Client: This site asks a binder to satisfy two opposite demands at once. Greasy aromatic side chains want nonpolar cover, yet lysines and arginines crowd around them, and beside them runs a strand whose backbone needs hydrogen-bonding partners. The target is a YgjP-like metallopeptidase domain-containing protein from Chitinophagaceae, and the binder is a minibinder of 72 residues.

Target sequence: MKQSEGLHIEYGTTRIPFVLLYSKRRTLGIAVTPDKQVTITAPYDASLEKILEKVGNRAAWISKQIRKFDSYEVTLLRRKIEYVSGETLYYMGRKYRLKVVEGIPEMITKEGRNIKAVVKSKANQKHIAGMVMDWYKQEAKRVFRERFERYAYILKREKLSVNQLLVRRLEKRWGSCTELGNIILNLSLIQAPVQCVDYVILHELCHLKHLNHGPRFYNMLGRYMEDWEKRRDRLQTVRILE

Starting binder sequence: MSKVRINEYEDDDGVLILTISVKAENFDEALDILDDTADYILEELGYIDDNILQIEVFEDGDEYVLRIKFRR

Here is the predicted structure of the unmutated complex.
């Protein structure tokens, strides 16, 4: 669906297209999304001339937001399930069968080759999905901390420090290292083989010392994980729940 | 001295909504303050650009408002 009517603004030598929507708002709003789409929401009584003037006056800010979303990305492979008995879930790279049973208290447990979800209603698939994601998050927090501690000796050896180890749902990367020294791991890594989790952890630890993916970064990575290329390649094949 | 107001809440779909408001003399002054404040808050909360679903600016009375929606 195309909302643009050829509307755009100029900023330097760049044309920035935008979609115009009208609503019962009192003032004009300018929104930018990660796909770099610019959407203007205007009051019903705003003239196009006034809209274009205001948007043009804000072109620098718009351009800044668009550039903010220009970043290196990895393709994360996705899959969907219906959250009913028989569906496949992955945990640390192994296949488990989802088994949904009605009962109380509501809980999720791993039992043999099954991940068992005890729920009040099997019909509420959205609720079951939420329970599975909450369970993944709790498992990720525990497991990623355990795996991280295996590499804590590197911090002493390299005279580095980590501010926080965080688990977040990320769309475009497996992990990140921030300027404050936060190590952020994608929640979805709980579905990946443990060797891939360790690779991501070490990869982000190396960013505490080497910001860029230059020779020194890869030399450090290789010193602590000889088979990192195999682990990276395996990670690229992991399919995660949406 | 500009006073920044910050509000944070979660909507019914689990989207976290951060609003930052400031009184300023003009749009450019307001945006510099709003952007710097947002960057600081996102860093402290441990969110990065990958978490952002939408970033919006608008006026509300005598204030300029920056609203960020992001995935938890």

How does the starting binder meet those demands?

Consultant: Its strand 3 pairs with the target's strand, I55 with V32 and V57 with I30, backbone to backbone. I55 also covers the target's W61 and F69. Acidic residues answer the positive charge: D35 faces K64, and E59 faces K54 and R58. A loop around D50 reaches a second stretch of target, R168 to R173. Keep in mind that everything said here about structure or binding is computed; none of it has been measured.

Client: Step 1 is L53A/I55L, both in strand 3. What do the old residues do?

Consultant: L53 only brushes the target's T33 and P34. I55 pairs with V32 and packs on V32, W61, Q65 and F69. The double mutant is predicted to bind worse, so the parent stays. L55 keeps the pairing, Q65 and F69 but loses its packing on V32 and W61, while A53 sits much as L53 does. Binder E59 also drops its salt bridge to R58. Reduced nonpolar cover on W61 may contribute, though the two mutations aren't separated.

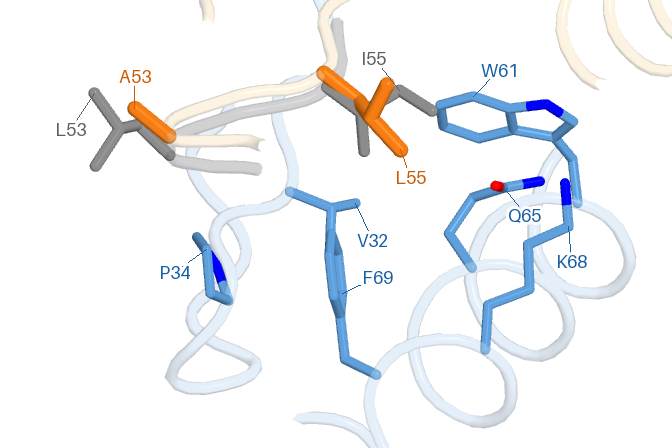
Close-up of L53A and I55L near the target's V32, W61 and F69, with old side chains gray, new ones orange and target residues blue. In every panel, a dashed line is a polar contact in that particular model; the text goes by what most predictions agree on, which may be fewer bonds.

Client: Step 2 is E56K/R71Y. E56 is in strand 3 and R71 is in the loop at the chain's end.

Consultant: In the parent, E56 forms a salt bridge with the target's R25 and packs on I30 and A31. R71 packs on R169 and pairs with E171. Predicted affinity decreases, and neither mutation is kept. K56 now places a positive charge close to R25, and Y71 finds no steady partner. Repulsion at R25 and the lost salt bridge at E171 are both plausible causes.

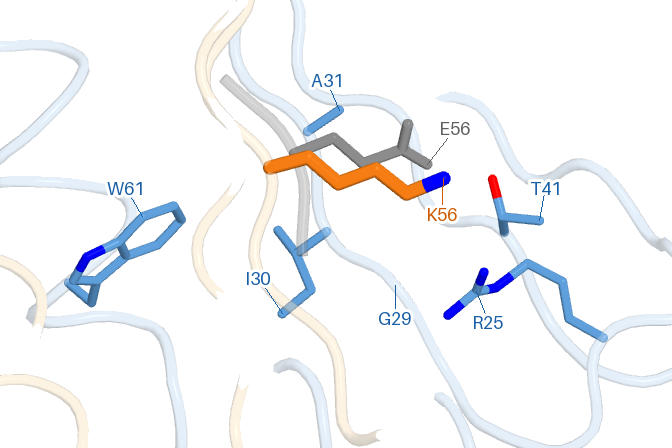
Close-up of E56K beside the target's R25, I30 and A31.

Client: Step 3 tries I55L again, this time with E43R at the end of helix 1.

Consultant: E43 hydrogen-bonds through its side chain to the target's T178 and to the backbone of L180, and its own backbone bonds to N182. The double mutant ranks level with the parent, which stays. R43 merely packs on L180, while L55 keeps the pairing with V32 and the packing on W61, Q65 and F69. The contacts don't show why losing E43's hydrogen bonds costs so little.

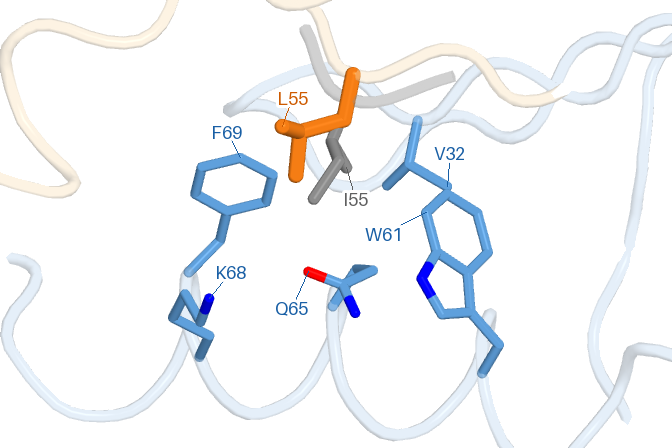
Close-up of I55L against the target's V32, W61, Q65 and F69.

Client: Step 4 is F27K/D39N/D50R/N51E: two helix 1 positions and two in the loop.

Consultant: F27 packs on the target's R58, and D39 sits loosely by K68. D50 packs on L170, E171 and K172 and hydrogen-bonds to the backbone there; N51 bonds to the backbone of R169. The predicted effect is neutral, so nothing carries forward. The pose shifts, R50 hardly meets K172, and E43 loses its contacts with T178 and L180. K27 still packs on R58, and E51 gains a salt bridge with K172. That new charge pairing may offset some of the losses.

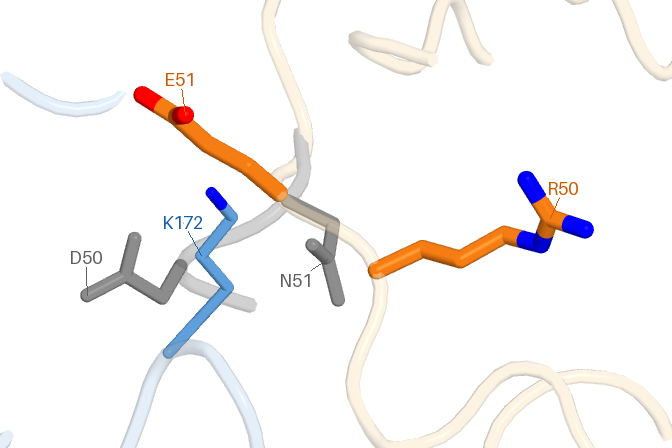
Close-up of D50R and N51E near the target's K172, with the old binder laid onto the new pose.

Client: Step 5 is E56Q/V57M, neighbours in strand 3.

Consultant: E56 has its salt bridge with the target's R25, and V57 pairs with I30 while packing on W61. The modelled interaction is essentially unchanged in strength, and the parent remains. Q56 loses the salt bridge and makes only loose contact with I30, A31 and W61. M57 keeps both the pairing and the packing, which may be why the swap is tolerated.

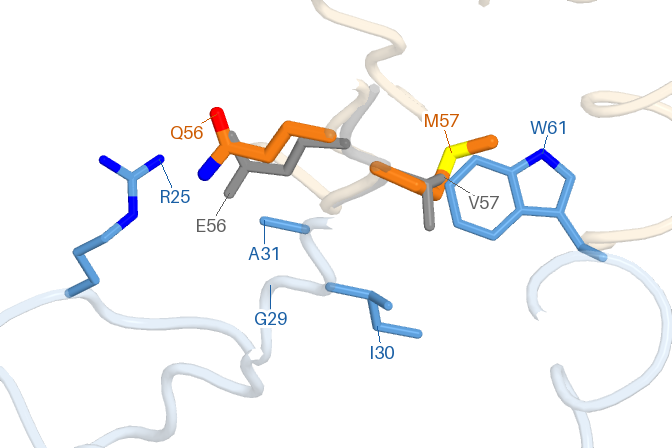
Close-up of E56Q and V57M near the target's R25, I30, A31 and W61.

Client: Step 6 is D49N/V57A. D49 is in the loop before strand 3.

Consultant: D49 packs on the target's K68; V57 has the contacts just described. This pair ranks better and becomes the new parent. N49 still packs on K68 and adds a side-chain hydrogen bond to its backbone. A57 keeps the pairing with I30 and the packing on W61, and binder L66 now reaches W61 too. The added hydrogen bond is a likely contributor, but the gain belongs to the pair.

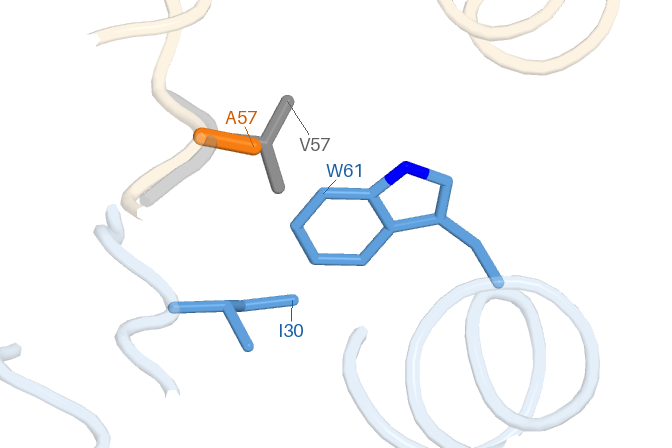
Close-up of V57A beside the target's I30 and W61.

Client: Step 7 puts two aromatics into that parent, D35W/I55Y.

Consultant: D35, in helix 1, hydrogen-bonds to the target's W61 and forms a salt bridge with K64. I55 pairs with V32 and packs on W61, Q65 and F69. The pair is predicted to bind far worse, and the parent stays. W35 packs on Q65 and K68 instead, without the charge pairing. Y55 keeps the backbone pairing but packs on K68 and F69, leaving W61. Losing both the acid near K64 and the nonpolar cover on W61 probably hurts.

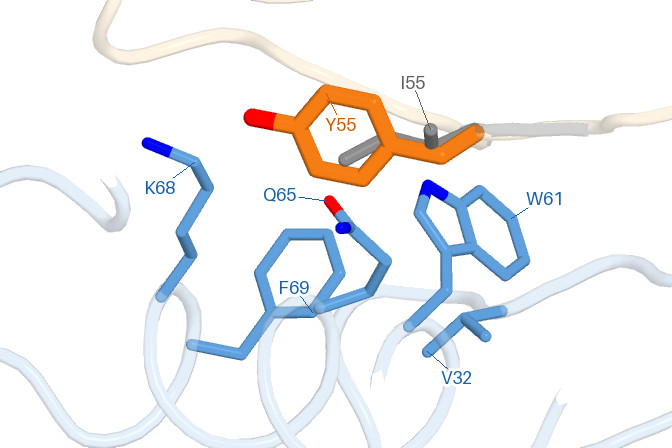
Close-up of I55Y near the target's V32, W61, K68 and F69, with the old binder laid onto the new pose.

Client: Step 8 is L31H/Q54V, one mutation in helix 1 and one in strand 3.

Consultant: L31 packs on the target's W61, and Q54 packs on A31 and T33. Predicted affinity increases, and both mutations join the parent. H31 packs on W61 and also hydrogen-bonds to it; V54 keeps T33 but leaves A31. The pose shifts: binder F27 now reaches W61, Y40 reaches R216, and E43 trades T178 and L180 for H210. A side chain that offers W61 both packing and polarity is a reasonable explanation, with V54's share unknown.

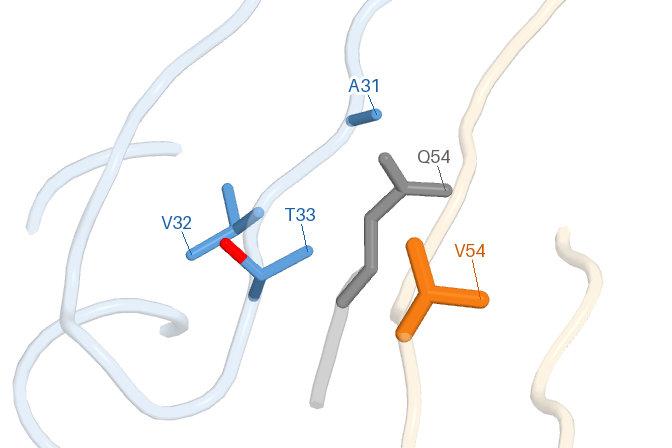
Close-up of Q54V near the target's A31, V32 and T33.

Client: Step 9 is D35L/N49Q.

Consultant: In this parent D35 hydrogen-bonds to the target's W61. N49 bonds to the backbone of K68, packs on K68 and N212, and uses its own backbone to bond to N212. The double mutant ranks worse and is dropped. L35 packs on K64 but cannot hydrogen-bond to W61 through its side chain. Q49 keeps its contacts with K68 and loses those with N212. Trading a polar acid for a greasy side chain beside a lysine likely contributes.

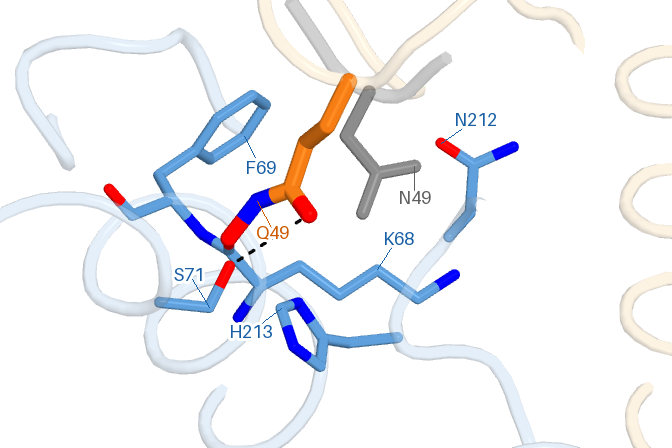
Close-up of N49Q near the target's K68 and N212.

Client: Step 10 is L16N/I20L/I48T/R71K. Do these residues touch the target at all?

Consultant: Only I48 does, packing from its loop on the target's L211. L16 and I20, in strand 2, and R71 have no steady contact in this parent. The predicted effect is positive, and all four mutations carry forward. Yet none of the new residues makes a steady contact, and E43's bond to H210 and N49's backbone bond to N212 both disappear. The contacts don't explain the gain.

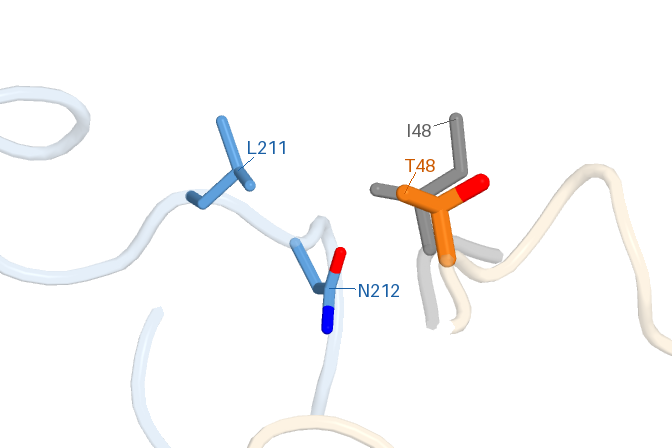
Close-up of I48T near the target's L211 and N212.

Client: Step 11 is N49D/V54Y/I55L/A57V, which restores two starting residues, D49 and V57.

Consultant: N49 holds the backbone of the target's K68, V54 packs on T33, I55 covers W61, Q65 and F69, and A57 packs on W61. I55 and A57 also pair with the target's strand. The modelled interaction gets weaker, and the parent stands. D49 loses the hydrogen bond, Y54 moves from T33 to A31, and L55 loses W61. V57 keeps its contacts, and E56 regains a salt bridge with R25. Less nonpolar cover on W61 may matter, but four mutations arrive together.

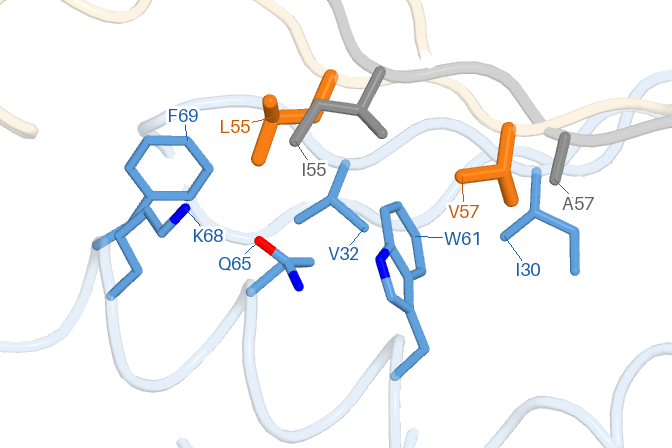
Close-up of I55L and A57V near the target's I30, V32, W61 and F69.

Client: Step 12 is I55M/F58G, again in strand 3.

Consultant: I55 has the contacts just listed, and F58 lightly touches the target from R25 to G29. This mutant is predicted to bind worse, so it is set aside. M55 keeps the pairing with V32 and the packing on F69 but loses W61 and Q65; G58 barely meets L28. Reduced nonpolar contact is the likely theme, shared between the two positions.

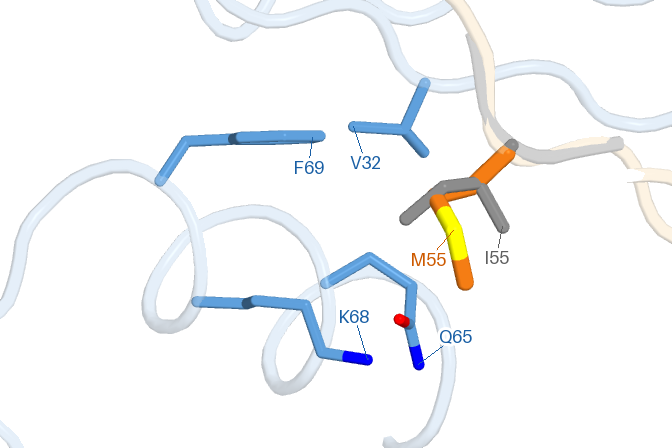
Close-up of I55M near the target's V32, Q65 and F69, with the old binder laid onto the new pose.

Client: Step 13 is N49D/E59Y. What does E59 hold in this parent?

Consultant: E59, in strand 3, makes salt bridges with the target's K54 and R58, packs on T27 and bonds to it through its backbone. N49 bonds to the backbone of K68. Predicted affinity decreases greatly, and the parent is unchanged. Y59 keeps T27 but loses both salt bridges, and D49 loses its hydrogen bond. F27 and H31 also lose contacts with W61. Removing a negative charge that faces two positive ones is a probable cause.

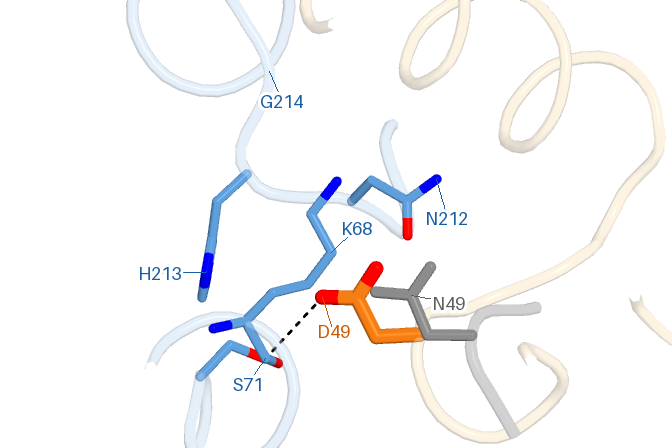
Close-up of N49D near the target's K68 and N212.

Client: Step 14 is Y47H/T48D/N49H/A57V, mostly in the loop before strand 3.

Consultant: Y47 and T48 have no steady contacts; N49 and A57 have the roles already described. The mutant ranks far worse, and none of it is kept. D48 gains a salt bridge with the target's R173, E56 regains one with R25, and V57 keeps its contacts. H49, however, leaves K68 for Y72, and H31 loses its hydrogen bond to W61. Those lost polar contacts may outweigh the new charge pairs.

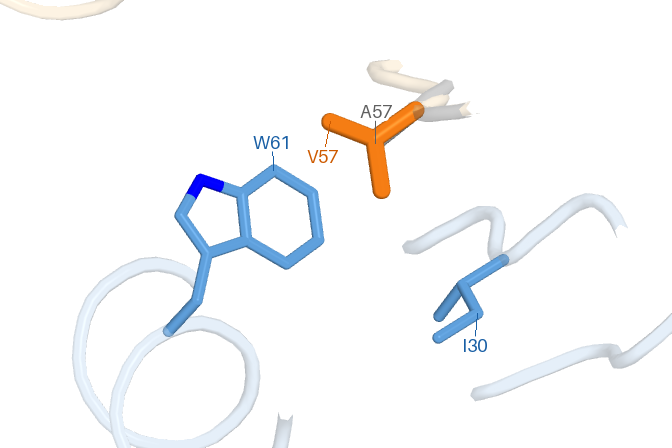
Close-up of A57V near the target's I30 and W61, with the old binder laid onto the new pose.

Client: Step 15 is Y40F/T48Q/I55S/E59S.

Consultant: Y40 and T48 touch nothing steadily, whereas I55 covers the target's W61, Q65 and F69, and E59 pairs with K54 and R58. The predicted effect is strongly negative, and the parent stays. S55 keeps only its backbone pairing with V32, S59 keeps only T27, and the pose shifts. Small polar serines supply neither the nonpolar cover nor the charge, which probably explains much of the drop.

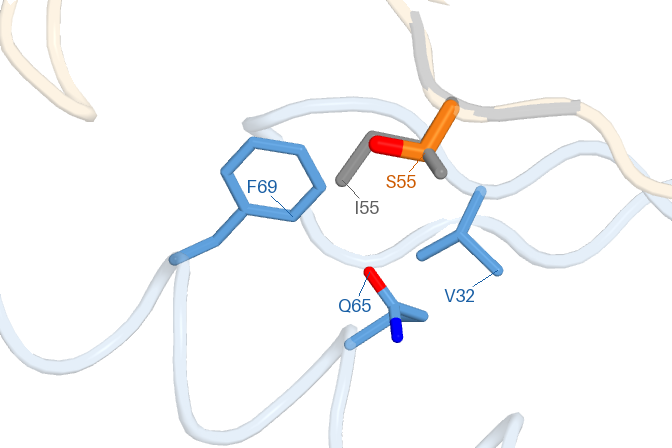
Close-up of I55S near the target's V32, Q65 and F69, with the old binder laid onto the new pose.

Client: Step 16 is V54Y/L66Y. L66 is in strand 4.

Consultant: V54 packs on the target's T33, and L66 sits loosely near W61. The modelled interaction gets much weaker, so both are rejected. On paper Y66 looks useful, packing on W61 and hydrogen-bonding to it, and E56 regains R25. Y54 swaps T33 for A31, and I55 loses Q65. These modest losses don't account for so large a drop.

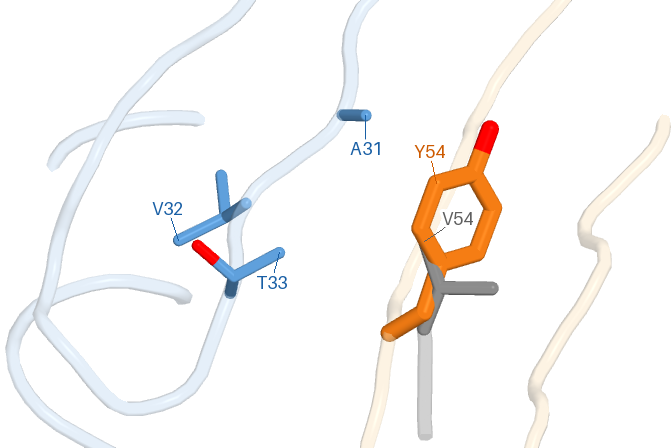
Close-up of V54Y near the target's A31, V32 and T33.

Client: Step 17 is D39E/A57W.

Consultant: D39 has no steady contact, while A57 pairs with the target's I30 and packs on W61. The pair is predicted to bind far worse, and the parent is retained. E39 only hovers near K64 and K68. W57 keeps both of A57's contacts, but the pose shifts. Tryptophan is much bulkier than alanine, so crowding is a plausible reason.

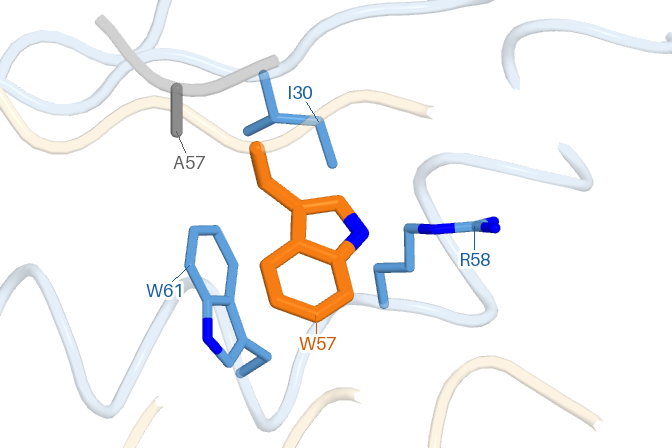
Close-up of A57W near the target's I30, R58 and W61.

Client: Which design stands at the end?

Consultant: The parent from step 10, carrying D49N/V57A, L31H/Q54V and L16N/I20L/I48T/R71K. It ranks far better than the start, with a confidently modelled interface.

Final binder sequence: MSKVRINEYEDDDGVNILTLSVKAENFDEAHDILDDTADYILEELGYTNDNILVIEAFEDGDEYVLRIKFKR

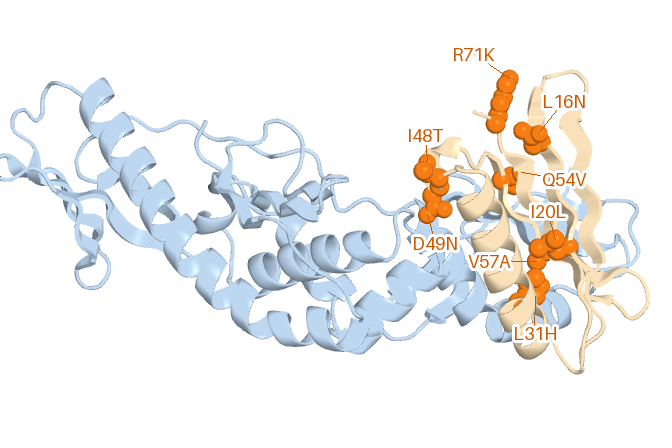
The whole final complex, with the target pale blue, the binder pale orange and the side chains that differ from the start shown as orange spheres.

Client: So what does this target want from a binder?

Consultant: The predictions favor a strand that pairs with the target's I30 and V32, with isoleucine at 55 covering W61, Q65 and F69. Leucine there ranges from neutral to worse, and methionine, tyrosine and serine all appear in weaker designs. At 57, alanine belongs to the best design; valine and methionine keep the same contacts, but tryptophan coincides with a large loss. At 59, keep glutamate facing K54 and R58, since both designs without it fall far behind. At 35, aspartate suits W61 and the nearby K64 better than leucine or tryptophan seems to. Histidine at 31 offers W61 packing and a hydrogen bond, and asparagine at 49 holds the backbone of K68. Valine at 54 looks preferable to tyrosine. Avoid lysine at 56, near R25; glutamine there is tolerated. Most of these mutations were tried in combination, so treat each preference as a lead to test singly.